Target, a bacterial DUF2442 domain-containing protein: MSSRKSTPRTSSSAGTNTFTAEPRAAGIDFTDDTLILRLADGRRLLVPLDWLPRLKNASASDRSRYELIDGGEEIRWPTLDEDLSVPGLLGLPD

Starting design, an 86-residue minibinder: SNLEAAKELENISEEALEIMLELLKKYGPNGEVDKLKEEAREVFQSLGYKVEMREIVLPNGIRLDVIITSKNGQPVMLIVLIKPPQ

Predicted starting complex, target first:
């Protein structure tokens, strides 16, 4: 546990500041060990399921029962009581 | 047209997704993060992607290892939340 507080910041390089766009989910897929989030702008966000134990331990049926909230800024699995903020996954204010 | 550009970006993102999923199968989730990053750079660069590696610390203290890719001037950014070694 060596993490420190800090604002989420990019370097001073403008070409690396893709985290400031407000991302919205357009779809979700899974592999055996990875959540694949398709963003509305065509980008892909991959999150290892080891980071998401409720989803990792869920049935395929429960994993597929999700809702896109606020135009895709939030993803909710009501049967798993799990919520993900898409900007939060990217370190952006949500 | 803008529709054709959007389809091209989606195709590039699908290519990047397939590459990253293969690398994750090879190295993760078992915590071979440095090897994953090294091979990701080599593979994506060999295919014409620009690759950046970053560590982001979220406000809640969680550390993310992020791989950022772009191709043909289009950001396709594949963000992979890799669990750091304990």
């Amino acid at each position: 546990m060596s993490s420190r507080k800090s604002t989420p910041r990019t370097s001073s390089s403008a070409g690396t500041n893709t985290f400031t766009a407000e991302p919205r989910a357009a779809g979700i897929d899974f592999t055996d060990d990875t959540l694949i989030l398709r963003l509305a702008d065509g980008r892909r966000l991959l999150v290892p399921l080891d980071w998401l134990p409720r989803l990792k331990n869920a049935s395929a049926s429960d994993r597929s029962r999700y809702e896109l909230i606020d135009g895709g800024e939030e993803i909710r699995w009501p049967t798993l009581d799990e919520d993900l903020s898409v900007p939060g996954l990217l370190g952006l204010p949500d | 047209s803008n529709l054709e550009a959007a389809k091209e970006l989606e195709n590039i993102s699908e290519e990047a997704l397939e590459i990253m999923l293969e690398l994750l199968k090879k190295y993760g989730p078992n915590g071979e993060v440095d090897k994953l990053k090294e091979e990701a750079r080599e593979v994506f660069q060999s295919l014409g992607y620009k690759v950046e590696m970053r560590e982001i610390v979220l406000p809640n203290g969680i550390r993310l290892d992020v791989i950022i890719t772009s191709k043909n001037g289009q950001p396709v950014m594949l963000i992979v939340l890799i669990k750091p070694p304990q």

The site centered on a target strand carrying Arg44, Leu45 and Leu46, with Thr31, Thr34 and Ile36 nearby. The binder met it mainly with its first helix and third strand. All structures and binding effects here were computed, and none was measured.

## Step 1: Position 77

With methionine 77 to leucine, the complex seemed just as tightly bound in the prediction. This binder strand residue traded the target's Phe19 for Arg44 as the pose shifted, apparently an even exchange. The starting sequence remained the working design.

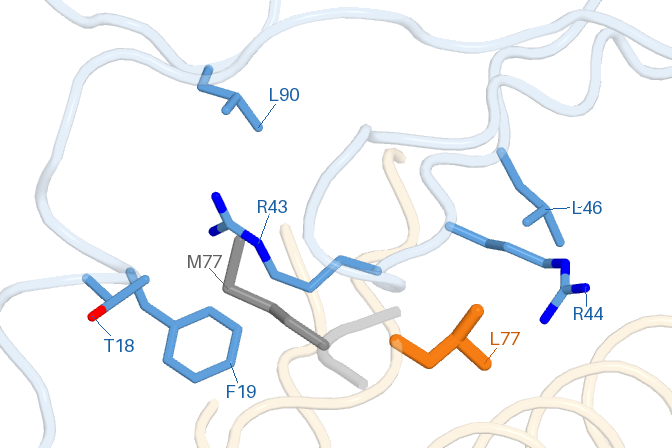
Methionine 77 to leucine near target Phe19 and Arg44, with the old side chain gray, the new one orange and target residues blue. Only one of the repeated predictions is pictured each time, with dashes for its possible hydrogen bonds; the description keeps to bonds found in a majority of the models.

## Step 2: Positions 21 and 52

The variant with leucine 21 to glutamate and glutamate 52 to asparagine was predicted to bind worse, and was dropped. It could not be placed reliably on the target. The binder's helical Leu21 had rested on target Thr31, Thr34, Ile36 and Leu46, while position 52 had no stable contact, so a charge in that largely nonpolar patch was the likelier cause.

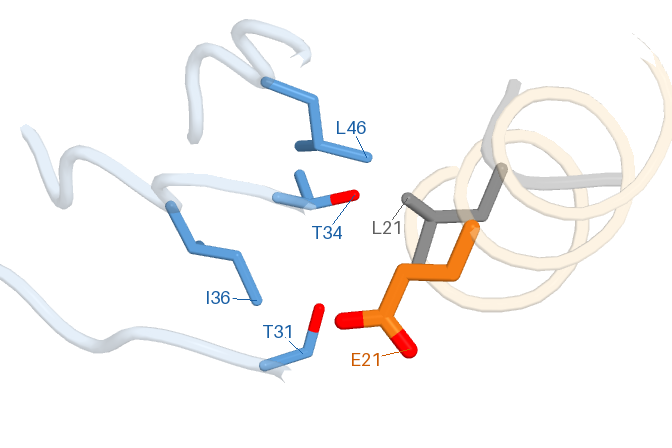
Leucine 21 to glutamate beside target Thr31, Thr34, Ile36 and Leu46.

## Step 3: Position 77

Mutating methionine 77 to isoleucine raised the predicted affinity, giving a new working design. The residue left target Phe19 for Thr18 and Arg43, and formed a backbone hydrogen bond with Arg44. Isoleucine's beta branch favors strand geometry, which may explain why it helped where leucine had not.

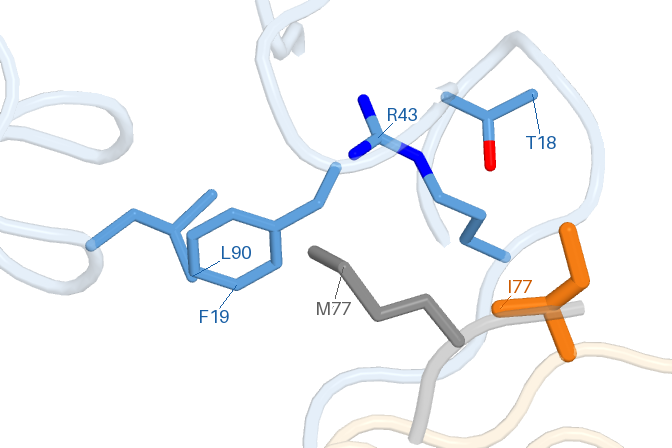
Methionine 77 to isoleucine among target Thr18, Phe19 and Arg43.

## Step 4: Positions 21, 24, 81 and 82

Leucine 21 to methionine, leucine 24 to glutamine, leucine 81 to valine and isoleucine 82 to methionine made for a far worse predicted binder, with no dependable pose. The helix leucines had covered target Thr31, Thr34, Ile36 and Leu46. In a binder loop, Leu81 had lain against target Leu45, Val47 and Trp51, which Ile82 only grazed. With so much nonpolar packing altered, no single mutation could be blamed, and none was kept.

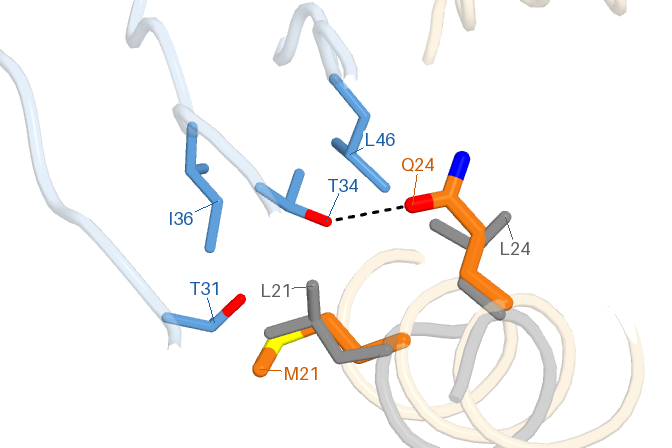
Leucine 21 to methionine and leucine 24 to glutamine near target Thr31, Thr34, Ile36 and Leu46.

## Step 5: Position 20

The methionine 20 to glutamine variant associated far less readily than the working design in the model, and was discarded. The binder's helical Met20 had leaned on target Leu46, and without it no clear pose emerged. Glutamine is similar in length, so its polar amide was probably the problem.

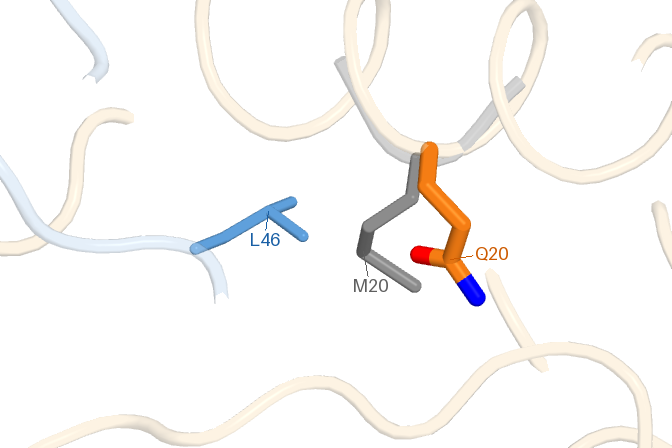
Methionine 20 to glutamine beside target Leu46, with the variant laid onto the earlier pose.

## Step 6: Positions 11, 24, 28 and 45

The predicted result of asparagine 11 to arginine, leucine 24 to methionine, glycine 28 to valine and glutamine 45 to glutamate was improved engagement, and all were carried forward. In a shifted pose, the binder's Met24 kept target Leu46 and reached Pro48, which Val28 also touched where glycine had offered no side chain. Binder Leu78 gained a backbone hydrogen bond with target Leu46. Binder positions 11 and 45 had no lasting contact, so the added nonpolar surface was a plausible, unisolated explanation.

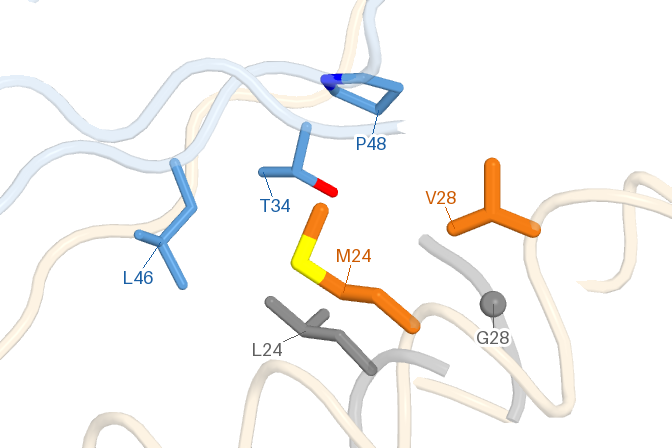
Leucine 24 to methionine and glycine 28 to valine near target Leu46 and Pro48.

## Step 7: Positions 76 and 79

With valine 76 to isoleucine and isoleucine 79 to valine, the modelled complex seemed more tightly bound, and this became the working design. Binder position 76 went from brushing target Gly42, Arg43 and Arg44 to a backbone hydrogen bond with Arg44, while position 79 stayed on Leu46. Together, these beta-branched residues may have seated the strand better.

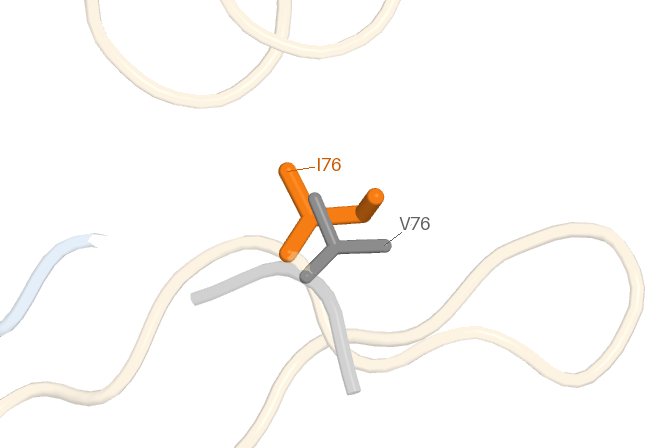
Valine 76 to isoleucine, with no target residue close enough to be drawn.

## Step 8: Positions 17 and 21

The variant with leucine 17 to tyrosine and leucine 21 to phenylalanine was predicted to bind far worse, and was rejected. Binder Tyr17 kept target Arg44 and Leu46 and added a hydrogen bond to the Arg44 backbone, while Phe21 gave up Thr31 and Leu46 and picked up Ile36. The pose moved, and binder Ile76 lost its backbone bond. The rings may have been too bulky for helix and strand to sit properly together.

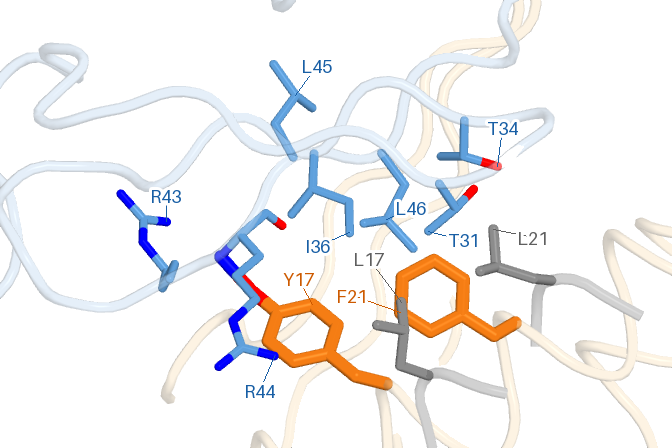
Leucine 17 to tyrosine and leucine 21 to phenylalanine near target Thr34, Ile36, Arg44 and Leu46.

## Step 9: Positions 21 and 64

After leucine 21 to histidine and leucine 64 to valine, predicted affinity fell, so neither was kept. Binder His21 hydrogen-bonded to target Thr31, Asp33 and Thr34 but left Leu46, and the shorter loop residue Val64 lost target Leu89. Even with new salt bridges from binder Lys25 to target Asp32 and Asp33, the polar gains apparently did not repay the lost packing.

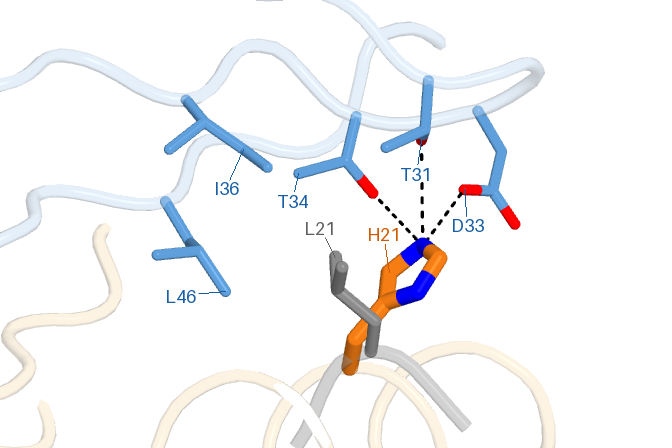
Leucine 21 to histidine among target Thr31, Asp33, Thr34 and Leu46.

## Step 10: Position 14

Glutamate 14 to serine left predicted binding about unchanged, and was not adopted. Both residues only skimmed target Arg44 from the binder helix, suggesting that the charge contributed little in this pose.

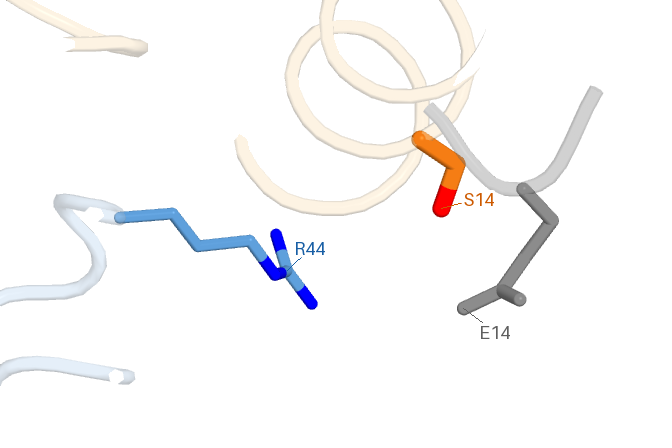
Glutamate 14 to serine near target Arg44.

## Step 11: Positions 14, 21, 24 and 77

With glutamate 14 to aspartate, leucine 21 to phenylalanine, methionine 24 to phenylalanine and isoleucine 77 to serine, the binder was predicted to associate far less readily. No trustworthy pose was found, and the set was dropped. Binder Glu14 had been marginal, but Leu21, Met24 and Ile77 had all touched target Leu46. Rigid rings and a small polar serine could each have spoiled that cluster.

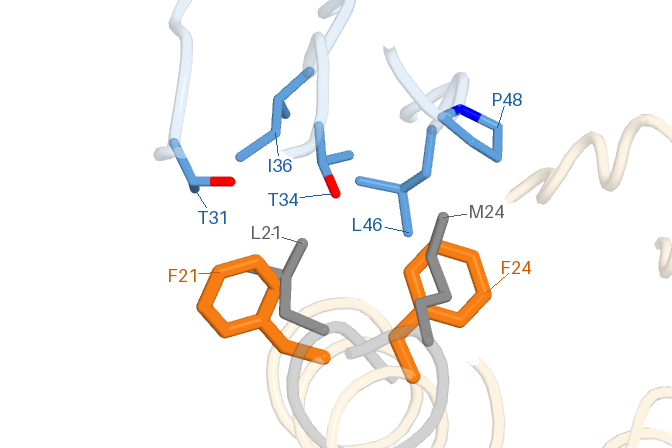
Leucine 21 to phenylalanine and methionine 24 to phenylalanine near target Thr34, Leu46 and Pro48.

## Step 12: Positions 29 and 79

Proline 29 to lysine with valine 79 to isoleucine brought a predicted loss in engagement, and the working design stood. Binder position 29 stayed at the fringe of target Asp50. Binder Ile79 moved from packing on target Leu46 to Phe19 and Leu45, forming backbone bonds with Arg44 and Leu46, while Ile76 lost its own. This suggested that the strand had slipped into a less favorable alignment.

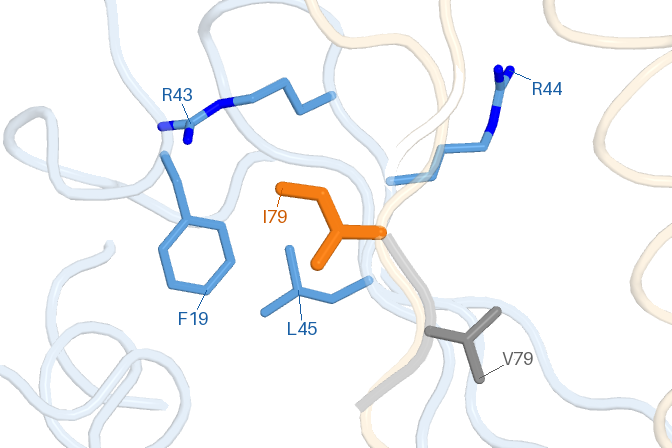
Valine 79 to isoleucine near target Phe19, Arg44 and Leu45, with the old binder laid onto the new pose.

## Step 13: Positions 76 and 79

With isoleucine 76 to lysine and valine 79 to isoleucine, the predicted complex seemed more loosely bound, and both were set aside. Binder Lys76 touched target Thr18 in place of the backbone bond to Arg44, and Ile79 repeated its move to Phe19 and Leu45. The recurrence pointed toward Ile79, although it was never tested alone and had been present in earlier working designs.

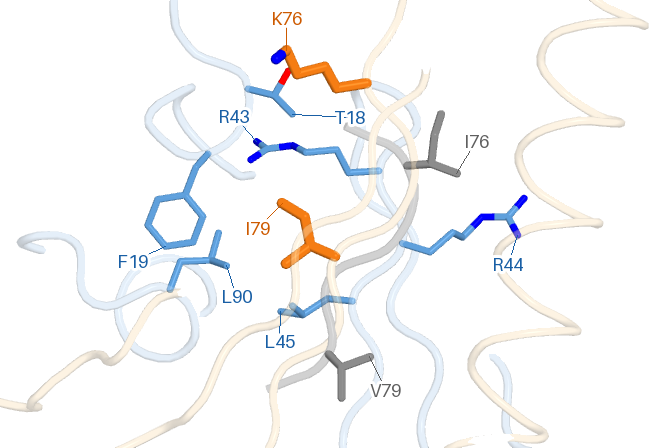
Isoleucine 76 to lysine and valine 79 to isoleucine near target Thr18, Phe19 and Leu45, with the old binder laid onto the new pose.

## Step 14: Positions 54 and 58

The variant with arginine 54 to proline and leucine 58 to lysine was predicted to bind better, and became the working design. Neither new binder loop residue held a target contact, and Leu58 had only grazed target Gly88 and Gly91. The pose shifted, bringing binder Ala6 onto target Asp41 and Leu9 onto Gly42 and Arg43, while Met24 left Leu46 and Pro48. The benefit seemed indirect, and the contacts did not reveal its origin.

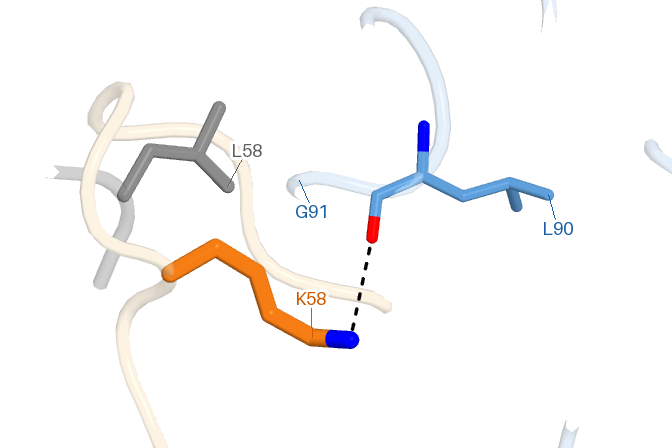
Leucine 58 to lysine near target Leu90 and Gly91, with the old binder laid onto the new pose.

## Step 15: Positions 2 and 46

With asparagine 2 to proline and serine 46 to alanine, predicted affinity held about steady, and neither was retained. These binder helix positions had no consistent target contact before or after, which fit the neutral result.

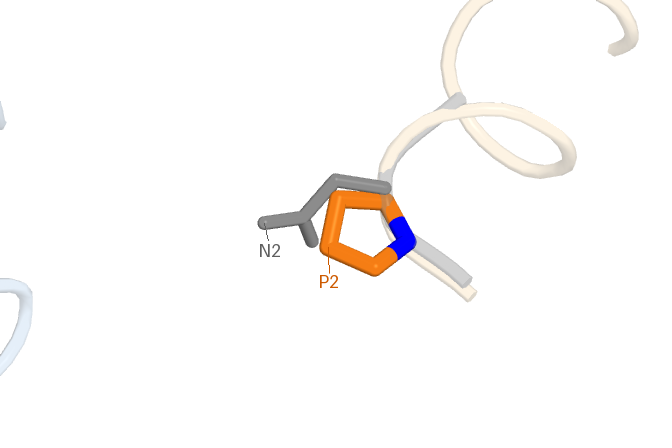
Asparagine 2 to proline, with no target residue near enough to be drawn.

## Step 16: Positions 9, 76, 77 and 78

Leucine 9 to lysine, isoleucine 76 to glutamate, isoleucine 77 to glutamate and leucine 78 to tyrosine made for a far worse predicted binder, and were discarded. Binder Lys9 lost target Gly42 and Arg43, and Glu76 lost the backbone bond to Arg44. Binder Glu77 exchanged packing on target Leu46 for a salt bridge with Arg44, while Tyr78 hydrogen-bonded to Arg43 but lost the backbone bond to Leu46. Matching the arginines' charge apparently could not replace packing and strand pairing.

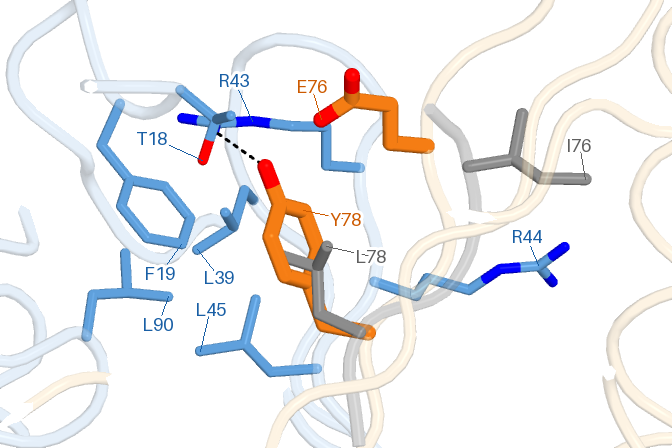
Isoleucine 76 to glutamate and leucine 78 to tyrosine near target Phe19, Arg43, Arg44 and Leu45.

## Step 17: Positions 17 and 25

The variant with leucine 17 to valine and lysine 25 to arginine associated far less readily in the model, and was not kept. Binder Val17 still touched target Arg44 but no longer Leu46, and Glu10 lost its backbone bond to Arg44. Binder position 25 hardly met target Asp33 either way, so valine, shorter and less suited to helices, was the likelier cause.

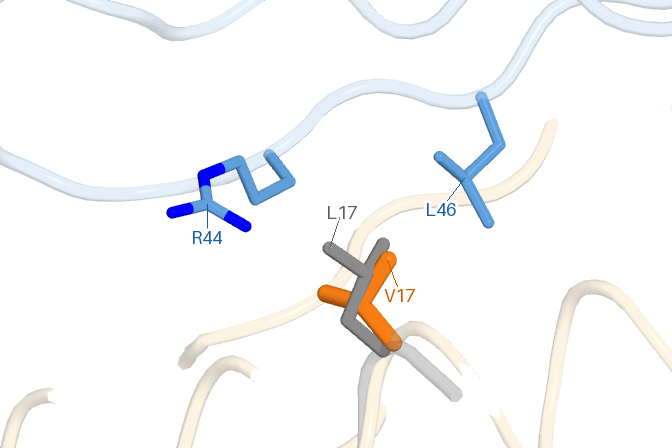
Leucine 17 to valine beside target Arg44 and Leu46.

## What the predictions favored

The best design came from step 14, combined the mutations of steps 3, 6, 7 and 14, and was predicted to bind far better than the start, with a confidently modelled interface.

Final design: SNLEAAKELERISEEALEIMLELMKKYVPNGEVDKLKEEAREVFESLGYKVEMPEIVKPNGIRLDVIITSKNGQPIILVVLIKPPQ

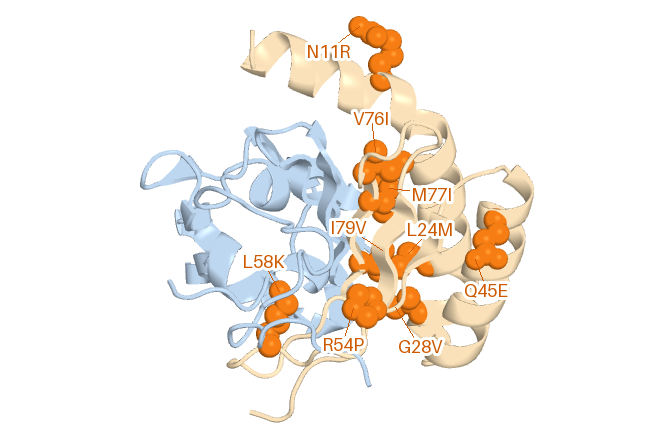
The whole final complex, with the target pale blue, the binder pale orange and side chains that differ from the start as orange spheres.

The predictions favored a nonpolar cluster around target Leu46, built from binder Leu17, Met20, Leu21, Ile77 and Val79. Flexible, medium-sized side chains suited the helix: Met20 had direct support from a single mutation, and every variant replacing Leu17 or Leu21 fared worse, though always alongside other changes. At the edges, binder Leu9 covered target Gly42 and Arg43, Val28 met Pro48, and Val80 and Lys83 lay against Trp51.

They also favored backbone pairing with target Arg44 and Leu46 through binder Ile76, Leu78 and Val80, in an aliphatic strand with isoleucine at 77 and valine at 79. Binder Glu14 ended in a salt bridge with target Arg44, but had been dispensable in an earlier pose.

The predictions argued against aromatic rings at binder positions 17 and 21, a shorter side chain at 17, polar or charged residues at 20, 21, 76 and 77, and a return to isoleucine at 79. New hydrogen bonds and salt bridges did not rescue variants that gave up packing on target Leu46.